Researcher: The surface this nanobody covers lies on a bacterial DUF2141 domain-containing protein.

The target sequence is MFAFAAWVGAAHGAQADSGLSSQINKEGGVIVKVTPRRLAPGAETWEFEVVFDTHTVALAGDPARFSVLVDAQGRTHSPLQWEGDPPGGHHRKGVLRFKPEPGRDGMIELRIEGVGGVPIRLFRWRLP

The starting binder is QVQLVESGGGLVQAGGSLRLSCAASGSISSLNARGWYRQAPGKQRELVAAITFLEITFYADSVKGRFTISRDNAKNTVYLQMNSLKPGDTAVYYCNLVYYDMGELHEYWGQGTQVTVSS

Folding the sequences together gives this model.
Amino acid sequence: MFAFAAWVGAAHGAQADSGLSSQINKEGGVIVKVTPRRLAPGAETWEFEVVFDTHTVALAGDPARFSVLVDAQGRTHSPLQWEGDPPGGHHRKGVLRFKPEPGRDGMIELRIEGVGGVPIRLFRWRLP
Amino acid sequence: QVQLVESGGGLVQAGGSLRLSCAASGSISSLNARGWYRQAPGKQRELVAAITFLEITFYADSVKGRFTISRDNAKNTVYLQMNSLKPGDTAVYYCNLVYYDMGELHEYWGQGTQVTVSS
Repeated sequence: MFAFAAWVGAAHGAQADSGLSSQINKEGGVIVKVTPRRLAPGAETWEFEVVFDTHTVALAGDPARFSVLVDAQGRTHSPLQWEGDPPGGHHRKGVLRFKPEPGRDGMIELRIEGVGGVPIRLFRWRLP
Repeated sequence: QVQLVESGGGLVQAGGSLRLSCAASGSISSLNARGWYRQAPGKQRELVAAITFLEITFYADSVKGRFTISRDNAKNTVYLQMNSLKPGDTAVYYCNLVYYDMGELHEYWGQGTQVTVSS
């Protein structure tokens, strides 16, 4: 099927300096774009807009069940919910919501697993 | 250092079952993924099954419906349940563990365990 190293070949290092801009991953016939929306201090929730776009793959499942946030201390947090398009289409847009995490500046990472047969997609930002 | 210790291989009759185990020790990120590969004589190593941190699974077409990968995070162990074995499943089976740390890929392999399926 595929080599294990190629299986987990998400972007390395280059995204560390991009701030809170959109991150895009194009693998497995699916384009995934993630944009942080509400990461301000005092926000009621932390929110990430996620867009899945494909021409060839039926987009299945619940993104809240195949995504996890890794905070600056390396702890994992499951989404509270996905608020967006239902499964079955070729375009899905919505918001992954998380509890706000008090914490220090540092790297955070959204991990999306299993979309289009791609085991792991990584989206990383440095918190100001 | 990370060490992977495989067990459960052996000789089995066609139609039989085996369960492979691979225990990991050492300092390992919990955000790891585990896999099983196999290599038969004269062939390239191929992925058999893989399982992610969130327990998303992948299988080679030739083993779908017969093999099941699972993990026990408390024991840091990955399993491969192999049912309805065929002579074509004869190979050395290798376990694999990968994770990212600070954006760097870390990859580890076991020594391999022989599975022989007789007709």

What does that surface look like?

Modeller: It is largely nonpolar, with a charged residue, E113, in its midst. The binder's CDR1 and CDR2 loops cover target F66, V68, V70, T76, E113 and P119, while CDR3 reaches L122. Both CDR1 and CDR2 touch target W7, and CDR3 meets nearby F4 and V8. Numbering runs sequentially along each chain, without an antibody scheme.

All structures and binding effects here are computed, not measured. Each design is compared with the reference, meaning the best design so far.

Researcher: Describe the change in predicted affinity resulting from L31Y.

Modeller: Predicted affinity falls sharply. Binder L31, in CDR1, rests against target V70 and T76, and with tyrosine no reliable pose emerges. The larger, hydroxyl-bearing ring may not fit where leucine does.

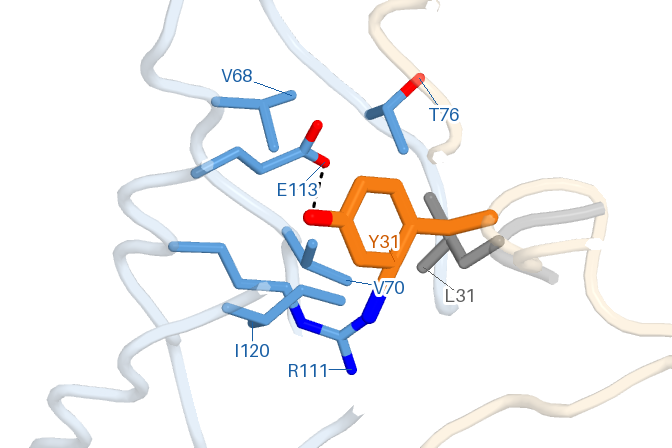
L31Y beside target V70, T76 and R111, with the old side chain gray, the new one orange and target residues blue. The close-ups each come from a single predicted structure, whose polar contacts are dashed; the description keeps to bonds found in a majority of the models.

Researcher: What would you expect from A33S?

Modeller: Expect roughly unchanged binding. Binder A33, also in CDR1, touches target W7, whereas serine has no lasting contact. That small nonpolar contact seems to contribute little, and alanine stays.

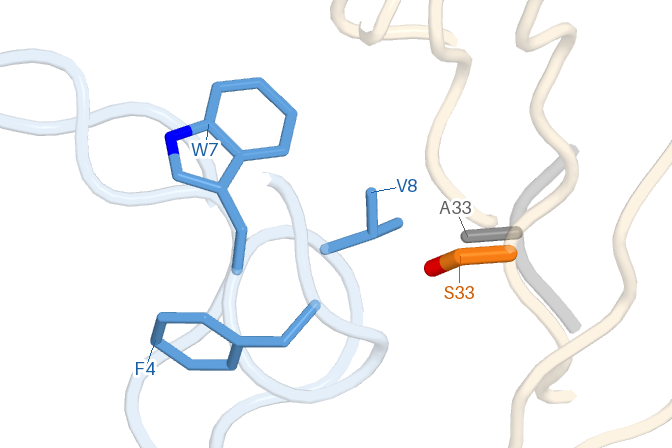
A33S with target F4, W7 and V8.

Researcher: Is G103T likely to gain or lose affinity?

Modeller: Likely neither. Binder G103, in CDR3, grazes target R124, and threonine finds no stable partner. Binder M102 gains packing against target M107 and a backbone hydrogen bond to R124, while binder F58 and L105 lose target W7 and V8, respectively. These changes may cancel, and the reference stands.

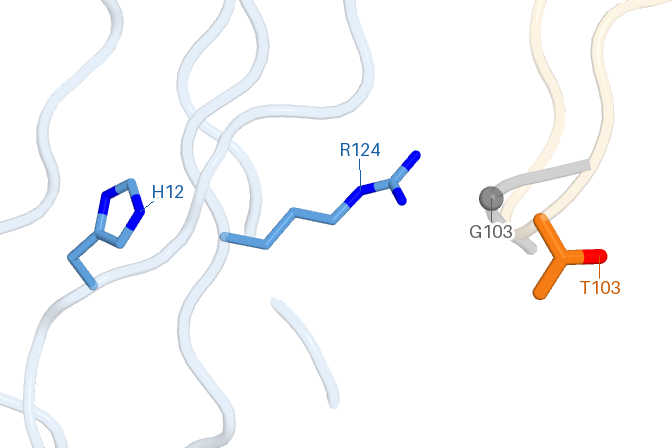
G103T with target H12 and R124.

Researcher: Would E55R hurt how the binder sticks?

Modeller: No, likely no real effect. Neither glutamate nor arginine at this CDR2 position holds a contact with the target, which probably explains why reversing the charge matters so little. E55 remains.

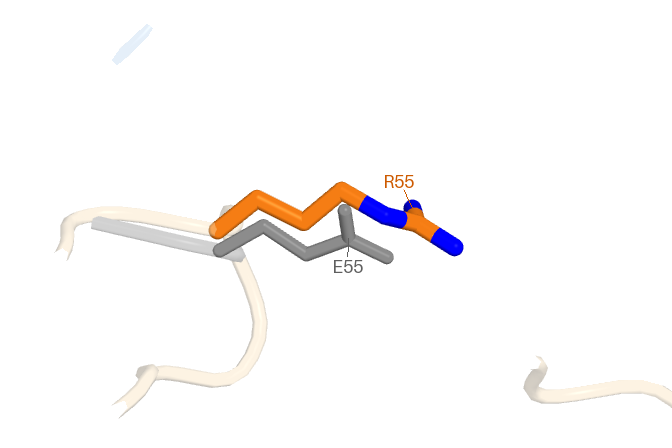
E55R, with no target residue near enough to be drawn.

Researcher: Does Y99F make the binder stickier?

Modeller: Yes, it is predicted to be stickier. Binder Y99, in CDR3, has no consistent contact, while phenylalanine just brushes target I120. The pose moves: binder F53 gains a backbone hydrogen bond to target E113, and binder F58 and L105 let go of W7 and V8. Removing the hydroxyl may suit the nonpolar I120, though the new seating could matter more than so light a touch. Y99F enters the reference.

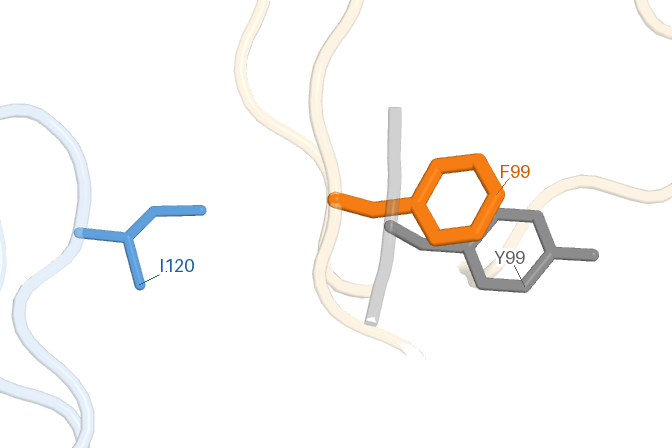
Y99F with target I120.

Researcher: How does binding shift, if at all, with F53I?

Modeller: The prediction shifts steeply downward. Binder F53, in CDR2, lies against target T76 and makes that backbone bond to E113. Isoleucine leaves the binder without a dependable pose. A flat ring may support this loop in a way a branched chain cannot.

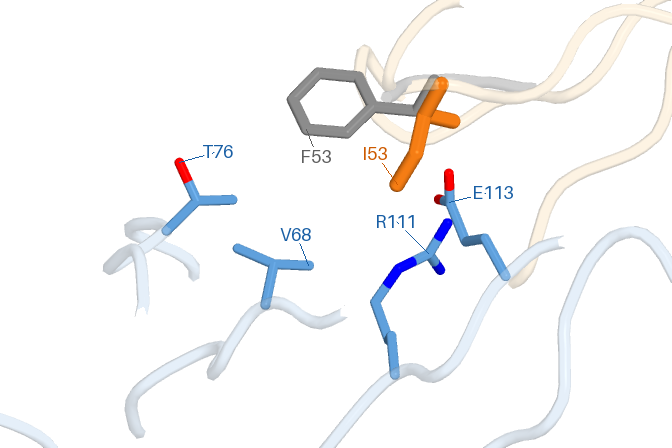
F53I laid onto the reference pose, with target V68, T76, R111 and E113.

Researcher: What does I56T do to predicted affinity?

Modeller: It falls. Binder I56, in CDR2, packs against target F66, which threonine hardly reaches. A polar hydroxyl is probably a poor replacement for hydrocarbon beside that aromatic ring.

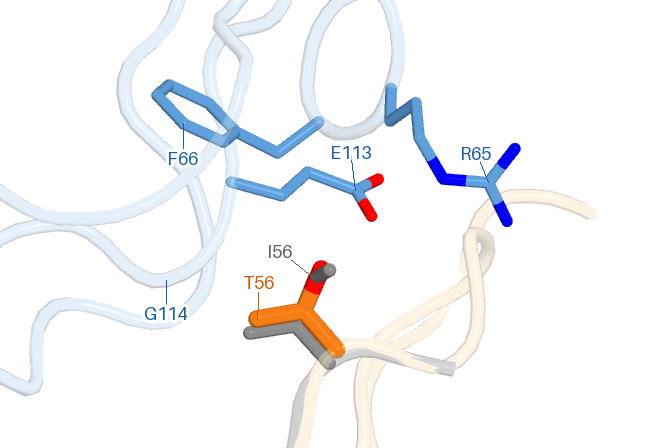
I56T with target R65, F66, E113 and G114.

Researcher: What would you expect if A50E were applied?

Modeller: Expect much weaker binding. Binder A50, in CDR2, has no persistent contact in the current reference, yet glutamate yields no trustworthy pose. Lost contacts cannot explain this. Perhaps there is no room for a longer, charged side chain near the target's nonpolar surface.

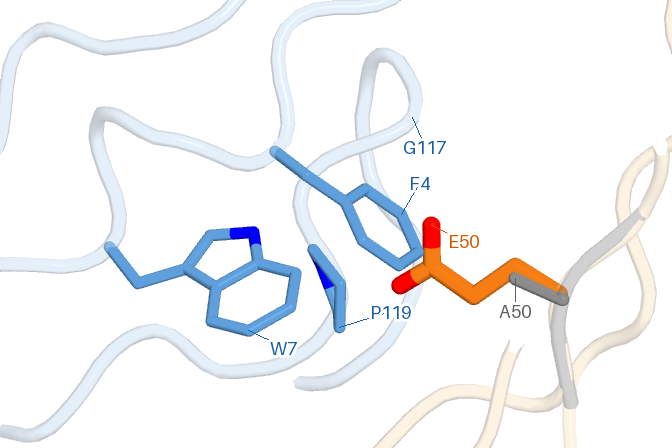
A50E laid onto the reference pose, with target F4, W7, G117 and P119.

Researcher: Assess whether L105V is likely to gain or lose affinity.

Modeller: Likely to lose it. Binder L105, in CDR3, skims target W7, and the shorter valine loses that touch. The binder also moves, giving up the backbone bonds from its L31 to target R111 and its F53 to E113, along with its A33 contact on I120. Binder F53 and I56 pick up packing on V68 and E113, respectively, but apparently too little to compensate.

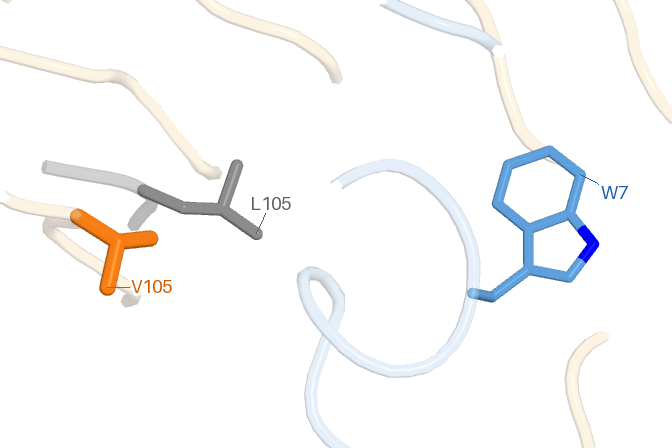
L105V with target W7.

Researcher: Would I56V hurt binding?

Modeller: No, it is predicted to help. Valine keeps isoleucine's packing against target F66, and the pose adjusts so that binder L47 and A50 meet target W7 and binder L105 meets V8. Valine is about threonine's size but nonpolar, so the position seems to favor a compact hydrocarbon. I56V joins Y99F in the reference.

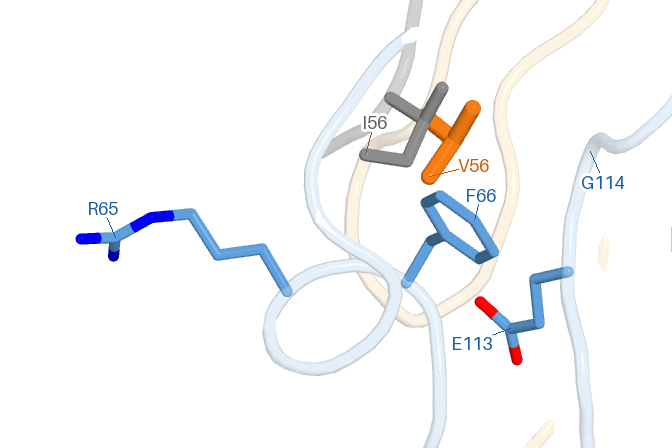
I56V with target R65, F66, E113 and G114.

Researcher: Does L31R make the binder stickier?

Modeller: No, it is predicted to be far less sticky. Binder L31 now nestles against target V70, T76 and R111, with a backbone bond to R111. With arginine, the pose cannot be placed with confidence. Its charge may repel R111, but since tyrosine also fares badly, excess size and polarity are the likelier shared cause.

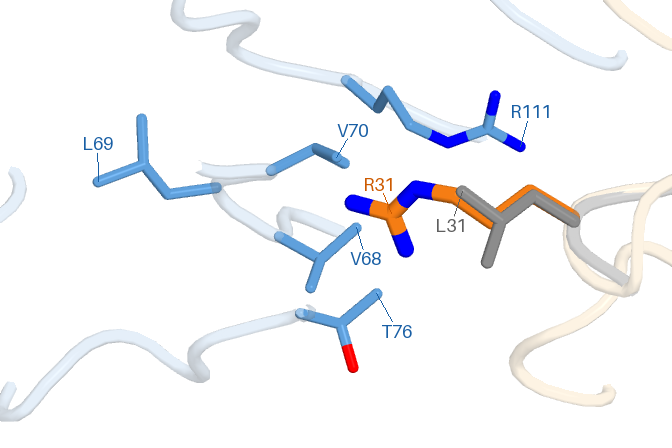
L31R laid onto the reference pose, with target V68, V70, T76 and R111.

Researcher: How does binding shift with M102R?

Modeller: In the prediction, it hardly shifts. Methionine and arginine at this CDR3 position both only graze target R124, perhaps too lightly for like charges to matter. The pose changes, and binder L47, A50 and L105 lose their contacts with target W7 and V8 at no evident cost. M102 stays.

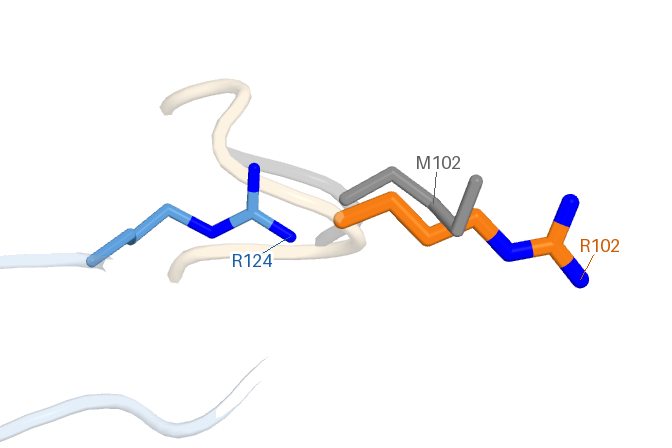
M102R with target R124.

Researcher: Describe the change in predicted affinity with V98L.

Modeller: It holds steady. Binder V98, in CDR3, contacts target V8, while leucine sits against P119 and I120 in an altered pose. The same W7 and V8 contacts from binder L47, A50 and L105 disappear. This looks like an even trade of nonpolar surfaces, and the reference keeps valine.

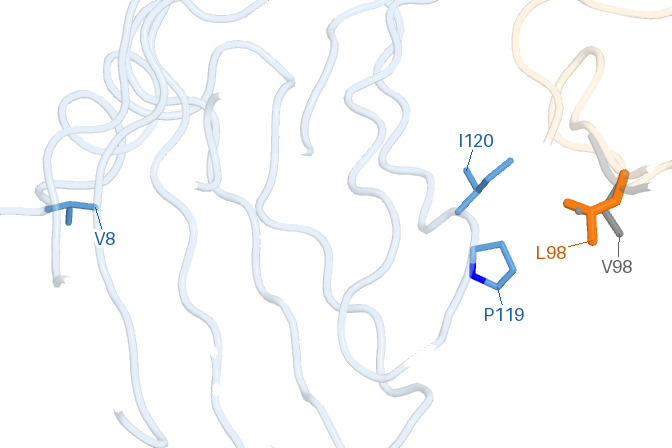
V98L with target V8, P119 and I120.

Researcher: What would you expect from F58N?

Modeller: Expect stronger binding, probably. Binder F58, in CDR2, makes only glancing contact with target W7 and G117. Asparagine instead forms a hydrogen bond to the backbone of target G114. The pose shifts, again releasing binder L47, A50 and L105 from W7 and V8. A well-placed amide seems worth more here than a loosely engaged ring. F58N is carried into the reference.

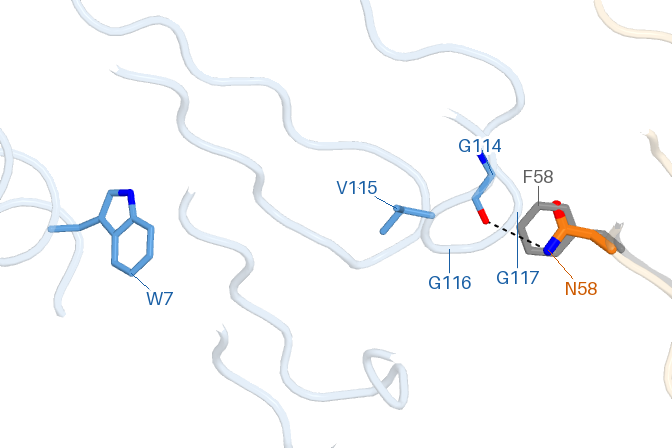
F58N with target W7, G114 and G117.

Researcher: Is L54I likely to gain or lose affinity?

Modeller: Likely to lose affinity. Binder L54, in CDR2, packs against target F66, S67, V68 and E113 and makes a backbone hydrogen bond to E113. Isoleucine keeps all of this, so the contacts do not explain the drop. Branching closer to the backbone might strain the fit.

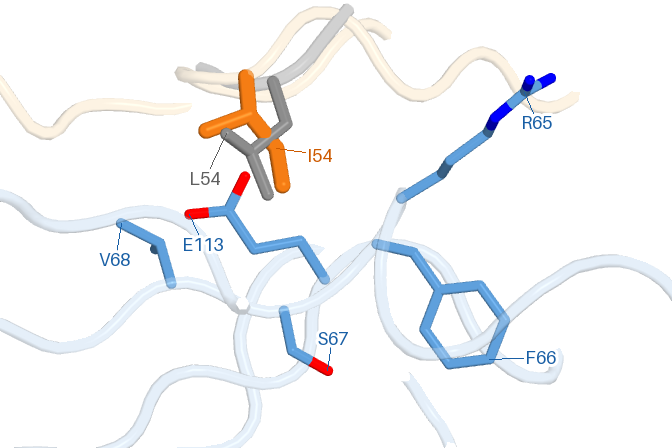
L54I with target F66, S67, V68 and E113.

Researcher: Which design is best overall?

Modeller: The one carrying Y99F, I56V and F58N. It is predicted to bind far better than the start, with a confidently modelled interface.

Its sequence is QVQLVESGGGLVQAGGSLRLSCAASGSISSLNARGWYRQAPGKQRELVAAITFLEVTNYADSVKGRFTISRDNAKNTVYLQMNSLKPGDTAVYYCNLVFYDMGELHEYWGQGTQVTVSS

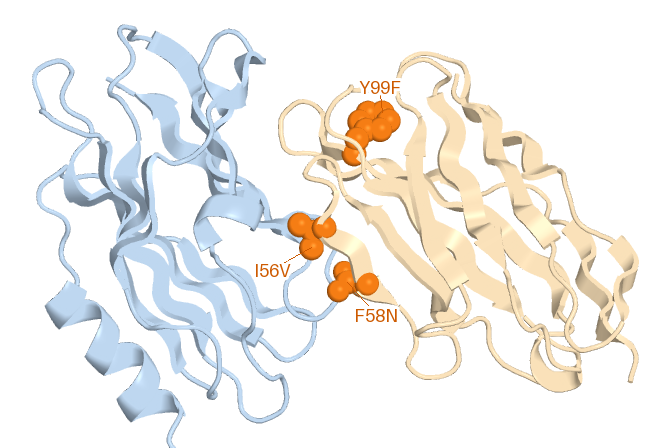
The final complex, with the target pale blue, the binder pale orange and side chains that differ from the start as orange spheres.

Researcher: So what does this target want from a binder?

Modeller: The predictions favor close nonpolar packing on its strands, secured by hydrogen bonds. Target E113 is central, bonding with binder T52 and the backbone at F53 and L54. They favor leucine at binder position 31 against V70, T76 and R111, an aromatic ring at 53 against T76, leucine at 54 across F66 to V68, and compact valine at 56 against F66. Asparagine at 58 adds a bond to the G114 backbone.

Binder A33, V98 and Y100 cover the nonpolar patch of target P119, I120 and L122, and phenylalanine is preferred to tyrosine at 99. Contacts with target W7 and V8 appear dispensable, and binder positions 33, 55, 98, 102 and 103 tolerate the replacements tried.

The predictions weigh most heavily against large polar or charged residues at binder position 31, glutamate at 50 and isoleucine at 53. They also disfavor isoleucine at 54, threonine at 56 and shortening L105 to valine.